# Designing a nanobody against a DUF2187 domain-containing protein

The target, a DUF2187 domain-containing protein from Ligilactobacillus apodemi: MDKMEKRKVRRTEEKFEVSAEGKPYVKGTHVEFTYKRHKFTGIIEKQLRNSAIIVFDPEFADSYIALELKQRIVISYAKMKIIVA

The starting nanobody, numbered sequentially along its chain: QVQLVESGGGLVQAGDSLTLSCAASGRTDSIYRMGWFRQHPGKEREFVASIDWYNGRTYYADSVKGRFTISRDDVKNMVYLQMNSLKPEDTAVYYCAASNSGAPRPRESYVDYWGQGTQVTVSS

Structure prediction before any mutation:
Amino acid sequence: MDKMEKRKVRRTEEKFEVSAEGKPYVKGTHVEFTYKRHKFTGIIEKQLRNSAIIVFDPEFADSYIALELKQRIVISYAKMKIIVA
Amino acid sequence: QVQLVESGGGLVQAGDSLTLSCAASGRTDSIYRMGWFRQHPGKEREFVASIDWYNGRTYYADSVKGRFTISRDDVKNMVYLQMNSLKPEDTAVYYCAASNSGAPRPRESYVDYWGQGTQVTVSS
């Protein structure tokens, strides 16, 4: 008679908040960024605290790097700039 | 941050061959693509050939396909343009070019660094 009662771990789920640096980089914003010292452009898909998920622009979609990363990359807000059209 | 130095230009006769060289120095780990443009007197610079650094893919202008070959030595950061069957219309200043842009195709607008140019003159 050996029933182990598994203790349920309760964690306070930490709410994600975009940092002050990240606030201008809302979903849909066009950005220029550098990855492995090469320049790319893309659109913010999702904001994280200190970084964002970017989808490569169509003009870069056939780039070797974009194909290797399956069109999405996480870039720190410090390493991107908003493109003003 | 990247310096490009061309060499190998000169005066040759129609039908001759010539090899241009371009040495890259400085922050060469930023280079995505290197290539060659040329400028005829009084005309805009036009694309000749390029090579992608990651995969060695090459691109050529229609006017030089089958006659010119671009190659590289990625250990020495050198790019070469072998020009065969030269014609008087190939007379131009040839510029080495390098781009940091991750774009999949070469365009002059993506060029970040230019060499000084080397004259190629093909007499009939």

All structures here are computed, and every change in binding is a prediction rather than a measurement.

## The CDR1 and CDR3 loops

What does S101K do in the nanobody's CDR3? It gives a poorer predicted binder than the starting design, our parent for now. Neither version settles reliably on the target, so contacts cannot explain the difference.

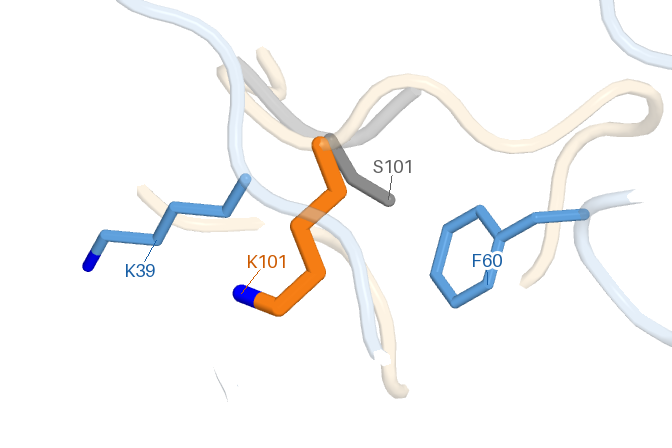
S101K near target K39 and F60, with the old side chain in gray, the new one in orange and target residues in blue. Throughout, dashed lines are the polar contacts of just the one model drawn; the discussion ignores those that don't recur across predictions.

How about D29M, in CDR1? This substitution is predicted to be damaging. Trading an acid for a flexible, hydrophobic side chain leaves the binding mode unresolved.

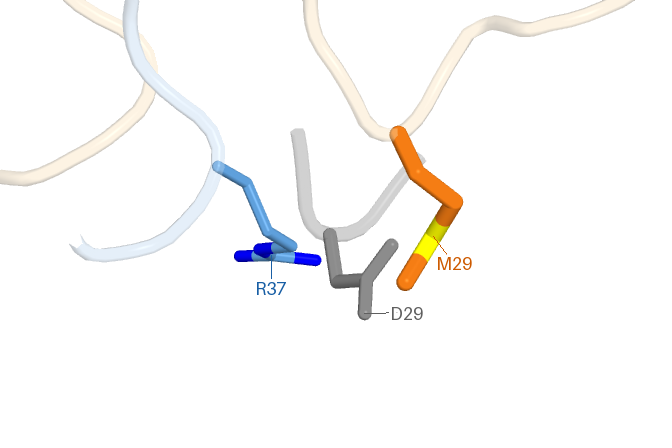
D29M beside target R37.

Does CDR3 benefit from G102W+A103M? The pair makes a poorer predicted binder. Both substitutions add bulk, but without a trustworthy pose, neither can be singled out.

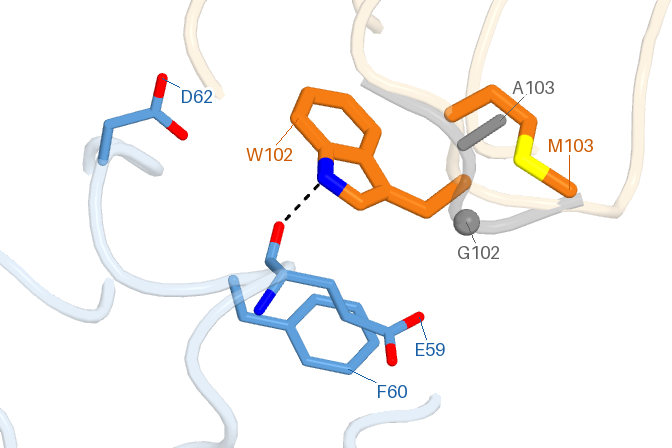
G102W+A103M near target E59, F60 and D62, with the old binder overlaid on the new pose.

What happens with S30R in CDR1? The prediction is that it does damage. Arginine brings length and positive charge, yet no dependable interface emerges.

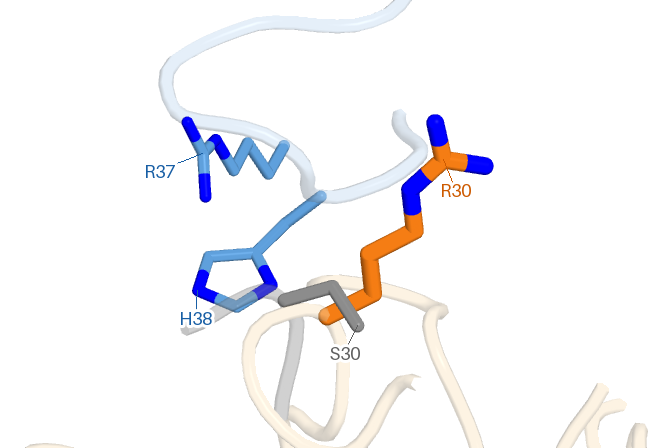
S30R beside target R37 and H38.

And Y110T, late in CDR3? The result is a poorer predicted binder. A small, branched side chain replaces an aromatic ring, and the nanobody's placement stays uncertain.

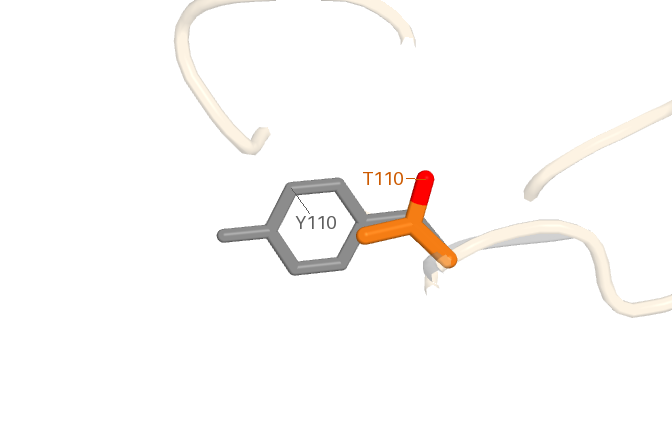
Y110T, with the old binder overlaid on the new pose and no target residue near enough to draw.

Is there a case for A103V in CDR3? This modest increase in bulk is predicted to be damaging too, again with no reliable contacts to interpret.

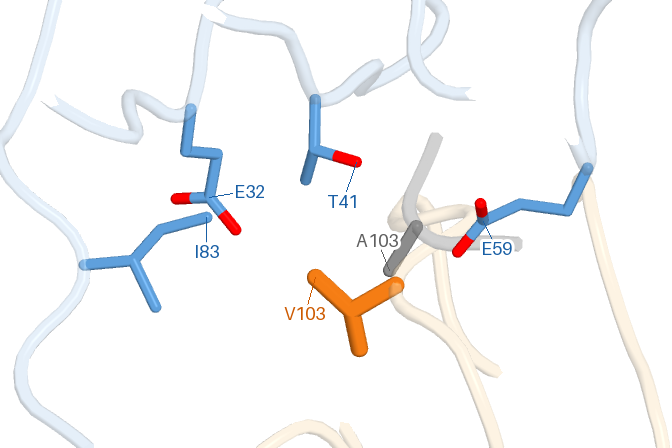
A103V near target E32, T41, E59 and I83, with the old binder overlaid on the new pose.

How does S101R fare? Like lysine here, arginine yields a poorer predicted binder. Positive charge may suit this position badly, although the pose is too doubtful to show why.

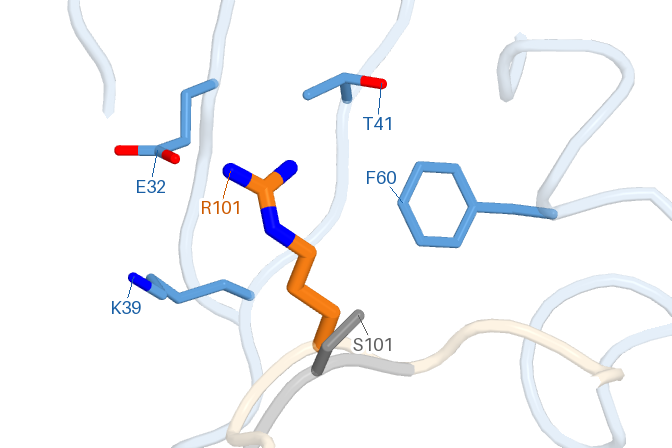
S101R among target E32, K39, T41 and F60.

What about the single methyl group added by G102A? It is predicted to be damaging. Glycine allows backbone shapes that alanine disfavors, which might matter, but the complex remains ill defined. The starting design is still the parent.

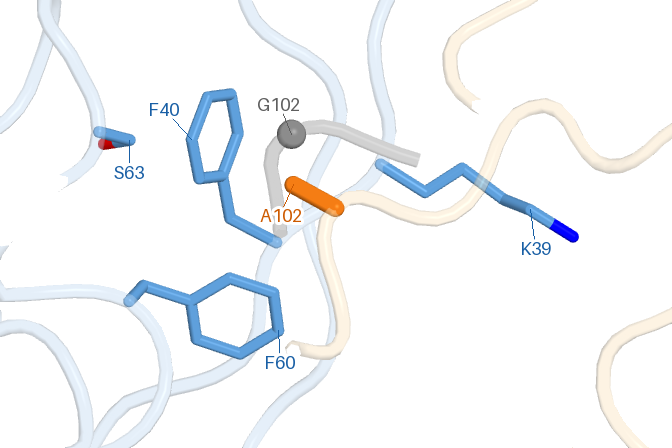
G102A near target K39, F40, F60 and S63.

## CDR2 and the target's H38

What does Y54S bring to CDR2? It produces a better predicted binder and becomes the new parent. The nanobody now adopts a credible pose, in which its S54 only grazes target H38. So light a contact hardly explains the gain; perhaps removing the ring lets the loops settle.

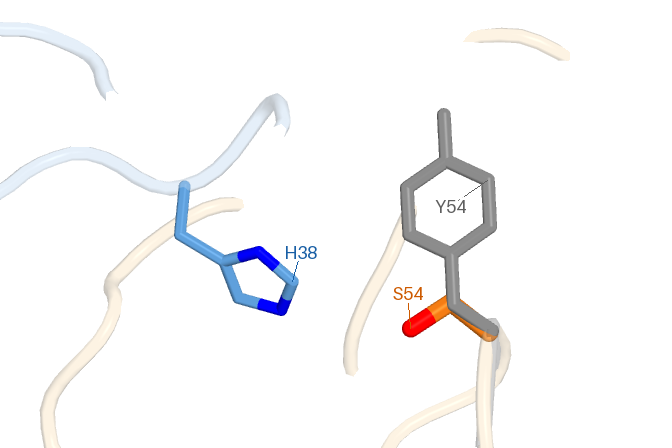
Y54S beside target H38, with the old binder overlaid on the new pose.

## The loops facing target K39 and F60

Where does D29S+S101W take the design? The pair is predicted to be advantageous, and both substitutions are carried forward. Binder position 29, in CDR1, has no lasting target contact before or after. In CDR3, S101 merely brushed target H38, K39 and F60, whereas W101 rests against target E32, K39, F40, T41 and F60. Its broad ring can cover both aromatic surfaces and the carbon portions of polar side chains.

Elsewhere in CDR3, R107 now lies against target E59, Y110 meets target F60, and D112 forms a salt bridge with target K39. Tryptophan looks like the main contributor, but this round alone cannot separate the two substitutions.

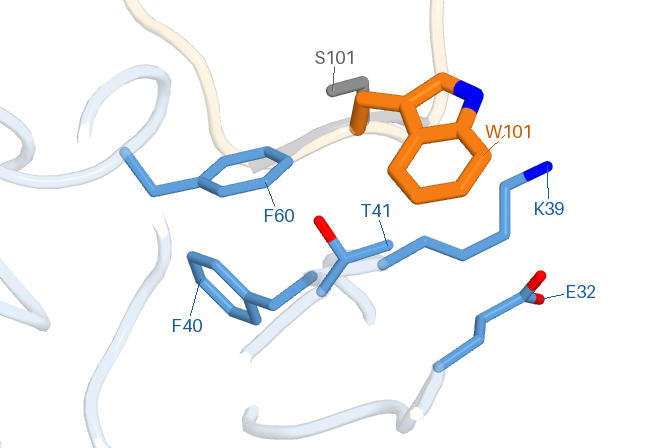
S101W among target E32, K39, F40, T41 and F60.

What if W101S is made alone, leaving binder S29 in place? That is a poorer predicted binder, so the parent keeps W101. Serine again only skims target H38, K39 and F60. Binder Y32, R107 and Y110 also lose their packing on target H38, E59 and F60 respectively, while binder N55 gains contact with target Y64. This round isolates the tryptophan's benefit and suggests that it also holds neighboring residues in place.

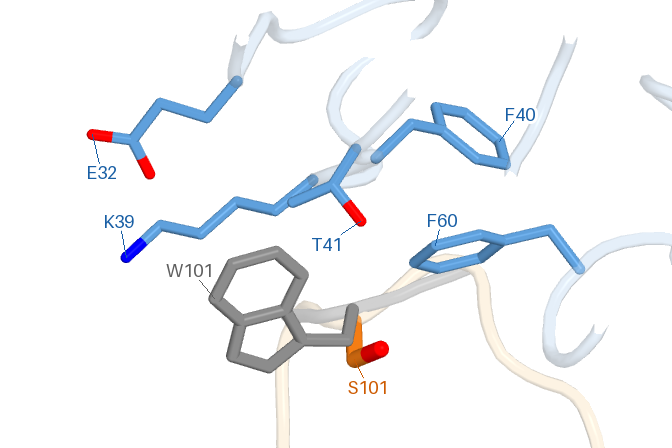
W101S among target E32, K39, F40, T41 and F60.

## Around target R37 and E59

How does the interface respond to Y32E+R107A? The pair is predicted to be tolerated, with no clear gain, so the parent stays. In CDR1, the new glutamate lies against target R37 and H38 as tyrosine did, but replaces a hydrogen bond to R37 with a salt bridge. Binder S29 also gains a backbone hydrogen bond with R37.

In CDR3, alanine gives up the packing, salt bridge and backbone hydrogen bond that R107 had with target E59. Gains and losses may cancel, or these charge pairs may each be worth little.

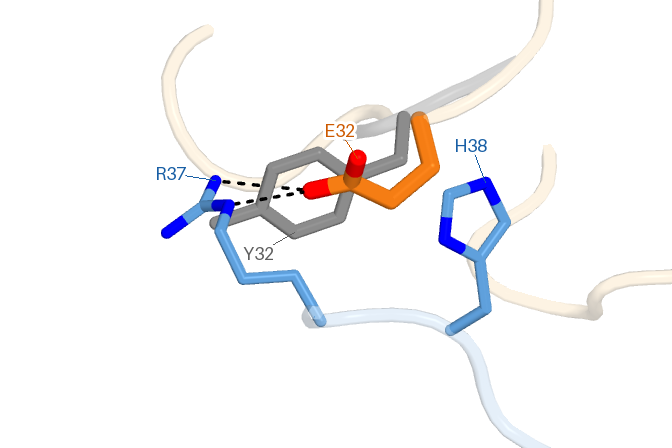
Binder Y32E beside target R37 and H38.

What does Y32F do by itself? Predicted binding is essentially unchanged, and the parent retains tyrosine. Phenylalanine loses the hydrogen bond to target R37 but still sits against R37 and H38, so the hydroxyl appears dispensable.

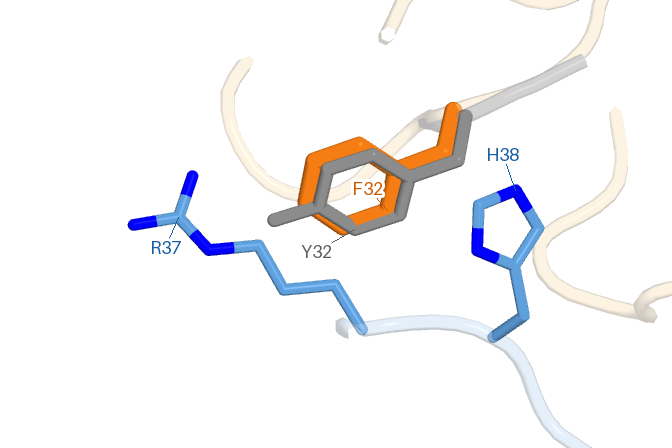
Binder Y32F beside target R37 and H38.

What follows from W101S+P106L in CDR3? The combination is a far poorer predicted binder and is dropped. In the parent, W101 makes its broad contact and P106 just reaches target E59; with both replaced, there is no reliable pose at all. W101S alone cost less, which suggests that proline helps shape the loop, though P106L is not tested separately.

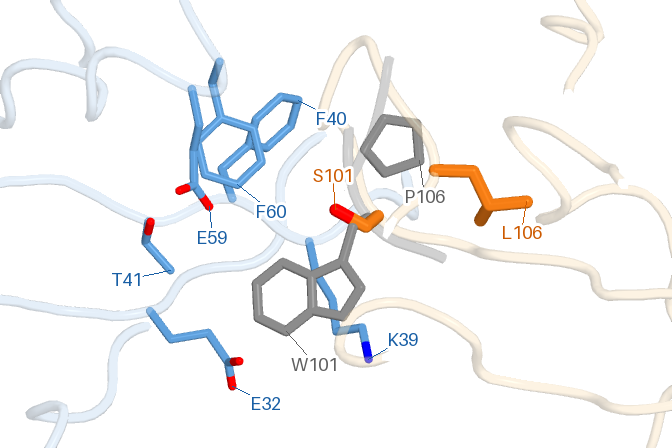
W101S+P106L near target E32, K39, F40, T41, E59 and F60.

## The target helix at Y64 and its surroundings

How does S54Y behave in the current parent? It is predicted to be advantageous and is carried forward. Serine only flanked target H38 and Y64, while tyrosine leans on Y64 and hydrogen bonds to E68, both in a target helix.

Other contacts shift too. Binder S29 now packs against target R37, S30 forms a backbone hydrogen bond with target H38, and P104 meets target E59. Lost are binder Y32's packing on R37, D52's hydrogen bond to H38 and R105's salt bridge with target D62.

This undoes a substitution that helped earlier. A plausible reading is that the ring becomes useful only once W101 has anchored the nanobody, although D29S has also arrived in the meantime.

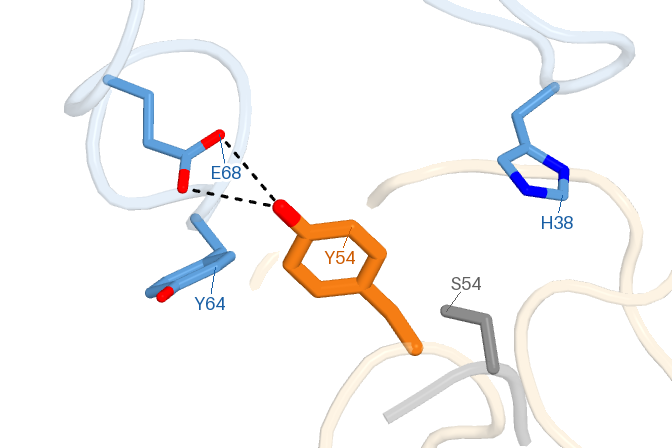
S54Y near target H38, Y64 and E68.

What is the effect of S30T+Y32D in CDR1? Together they are predicted to be severely damaging, and neither is kept. Threonine loses serine's backbone hydrogen bond with target H38, while aspartate touches both R37 and H38, where tyrosine packed only on H38.

The disturbance spreads: binder Y54 moves from target Y64 to R37, S29 leaves R37, and A103 replaces P104 against target E59. Binder R105 regains its salt bridge with target D62, evidently without making up the loss. The loops seem to shift out of a favorable arrangement, but either substitution could be responsible.

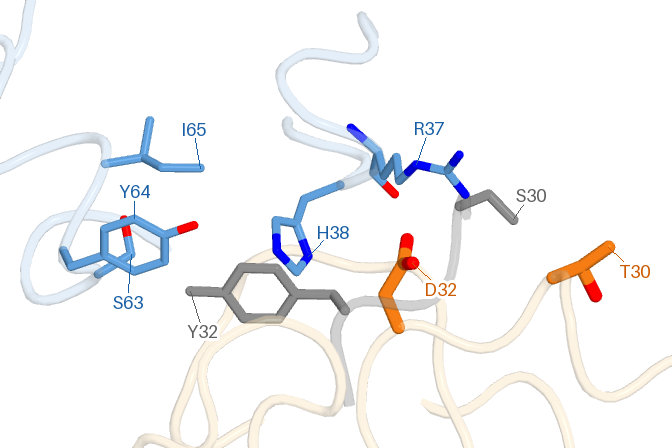
S30T+Y32D near target R37, H38, S63, Y64 and I65.

And Y54F+P104G, in CDR2 and CDR3? The predicted binder is neither clearly better nor poorer, so the parent stands. Phenylalanine gives up the hydrogen bond to target E68 but keeps contact with Y64 and adds H38. Glycine exchanges proline's packing on target E59, D62 and S63 for a hydrogen bond between its backbone and that of E59. Binder Y110 also gains packing on E59. The ring at position 54 may matter more than its hydroxyl, though the paired change could hide compensation.

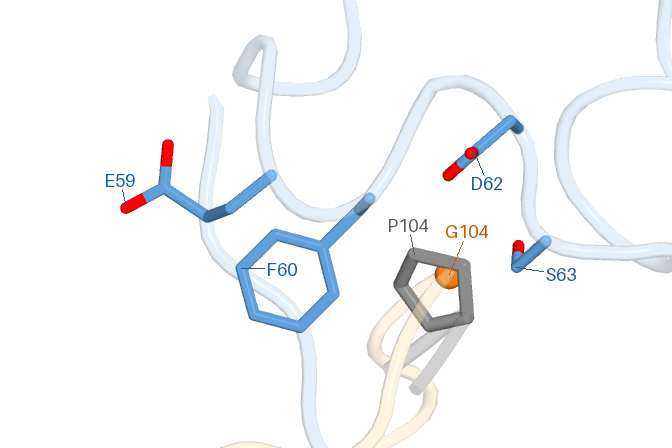
P104G near target E59, F60, D62 and S63.

## What this target wants from a binder

The best design carries D29S+S101W, with the original Y54 restored. It is a far better predicted binder than the start and has a confidently modelled interface.

Its sequence: QVQLVESGGGLVQAGDSLTLSCAASGRTSSIYRMGWFRQHPGKEREFVASIDWYNGRTYYADSVKGRFTISRDDVKNMVYLQMNSLKPEDTAVYYCAASNWGAPRPRESYVDYWGQGTQVTVSS

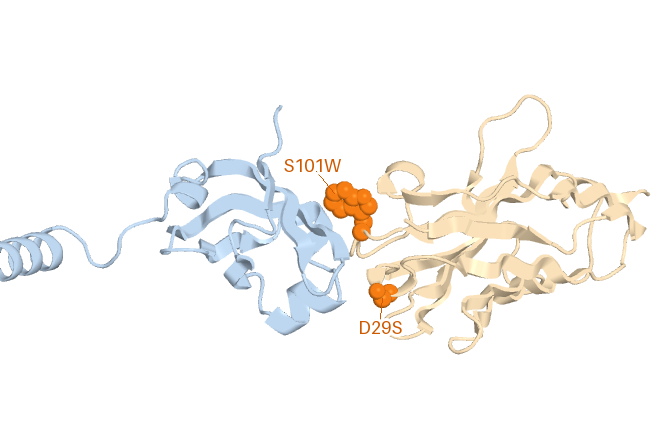
The final complex, with the target in pale blue, the binder in pale orange and side chains that differ from the start as orange spheres.

Above all, the predictions favor tryptophan at binder position 101, covering target E32, K39, F40, T41 and F60. Around it, binder N100 and G102 pair their backbones with that of target K39, A103 and Y110 rest on target F60, P104 lies along target E59, D62 and S63, and D112 supplies a negative charge for K39.

With that core in place, they favor an aromatic ring at binder position 54, against target Y64. In CDR1, the small, polar S29 and S30 hydrogen bond with target R37 and H38, while position 32 accepts tyrosine or phenylalanine against H38.

The predictions argue against serine at binder position 101, especially with P106L, and against S30T+Y32D. Positive charge at 101, added bulk at 102 or 103, D29M, S30R and Y110T also fare poorly, though they are tested only before a reliable pose exists. As position 54 shows, a substitution can deserve another look once the interface around it has changed.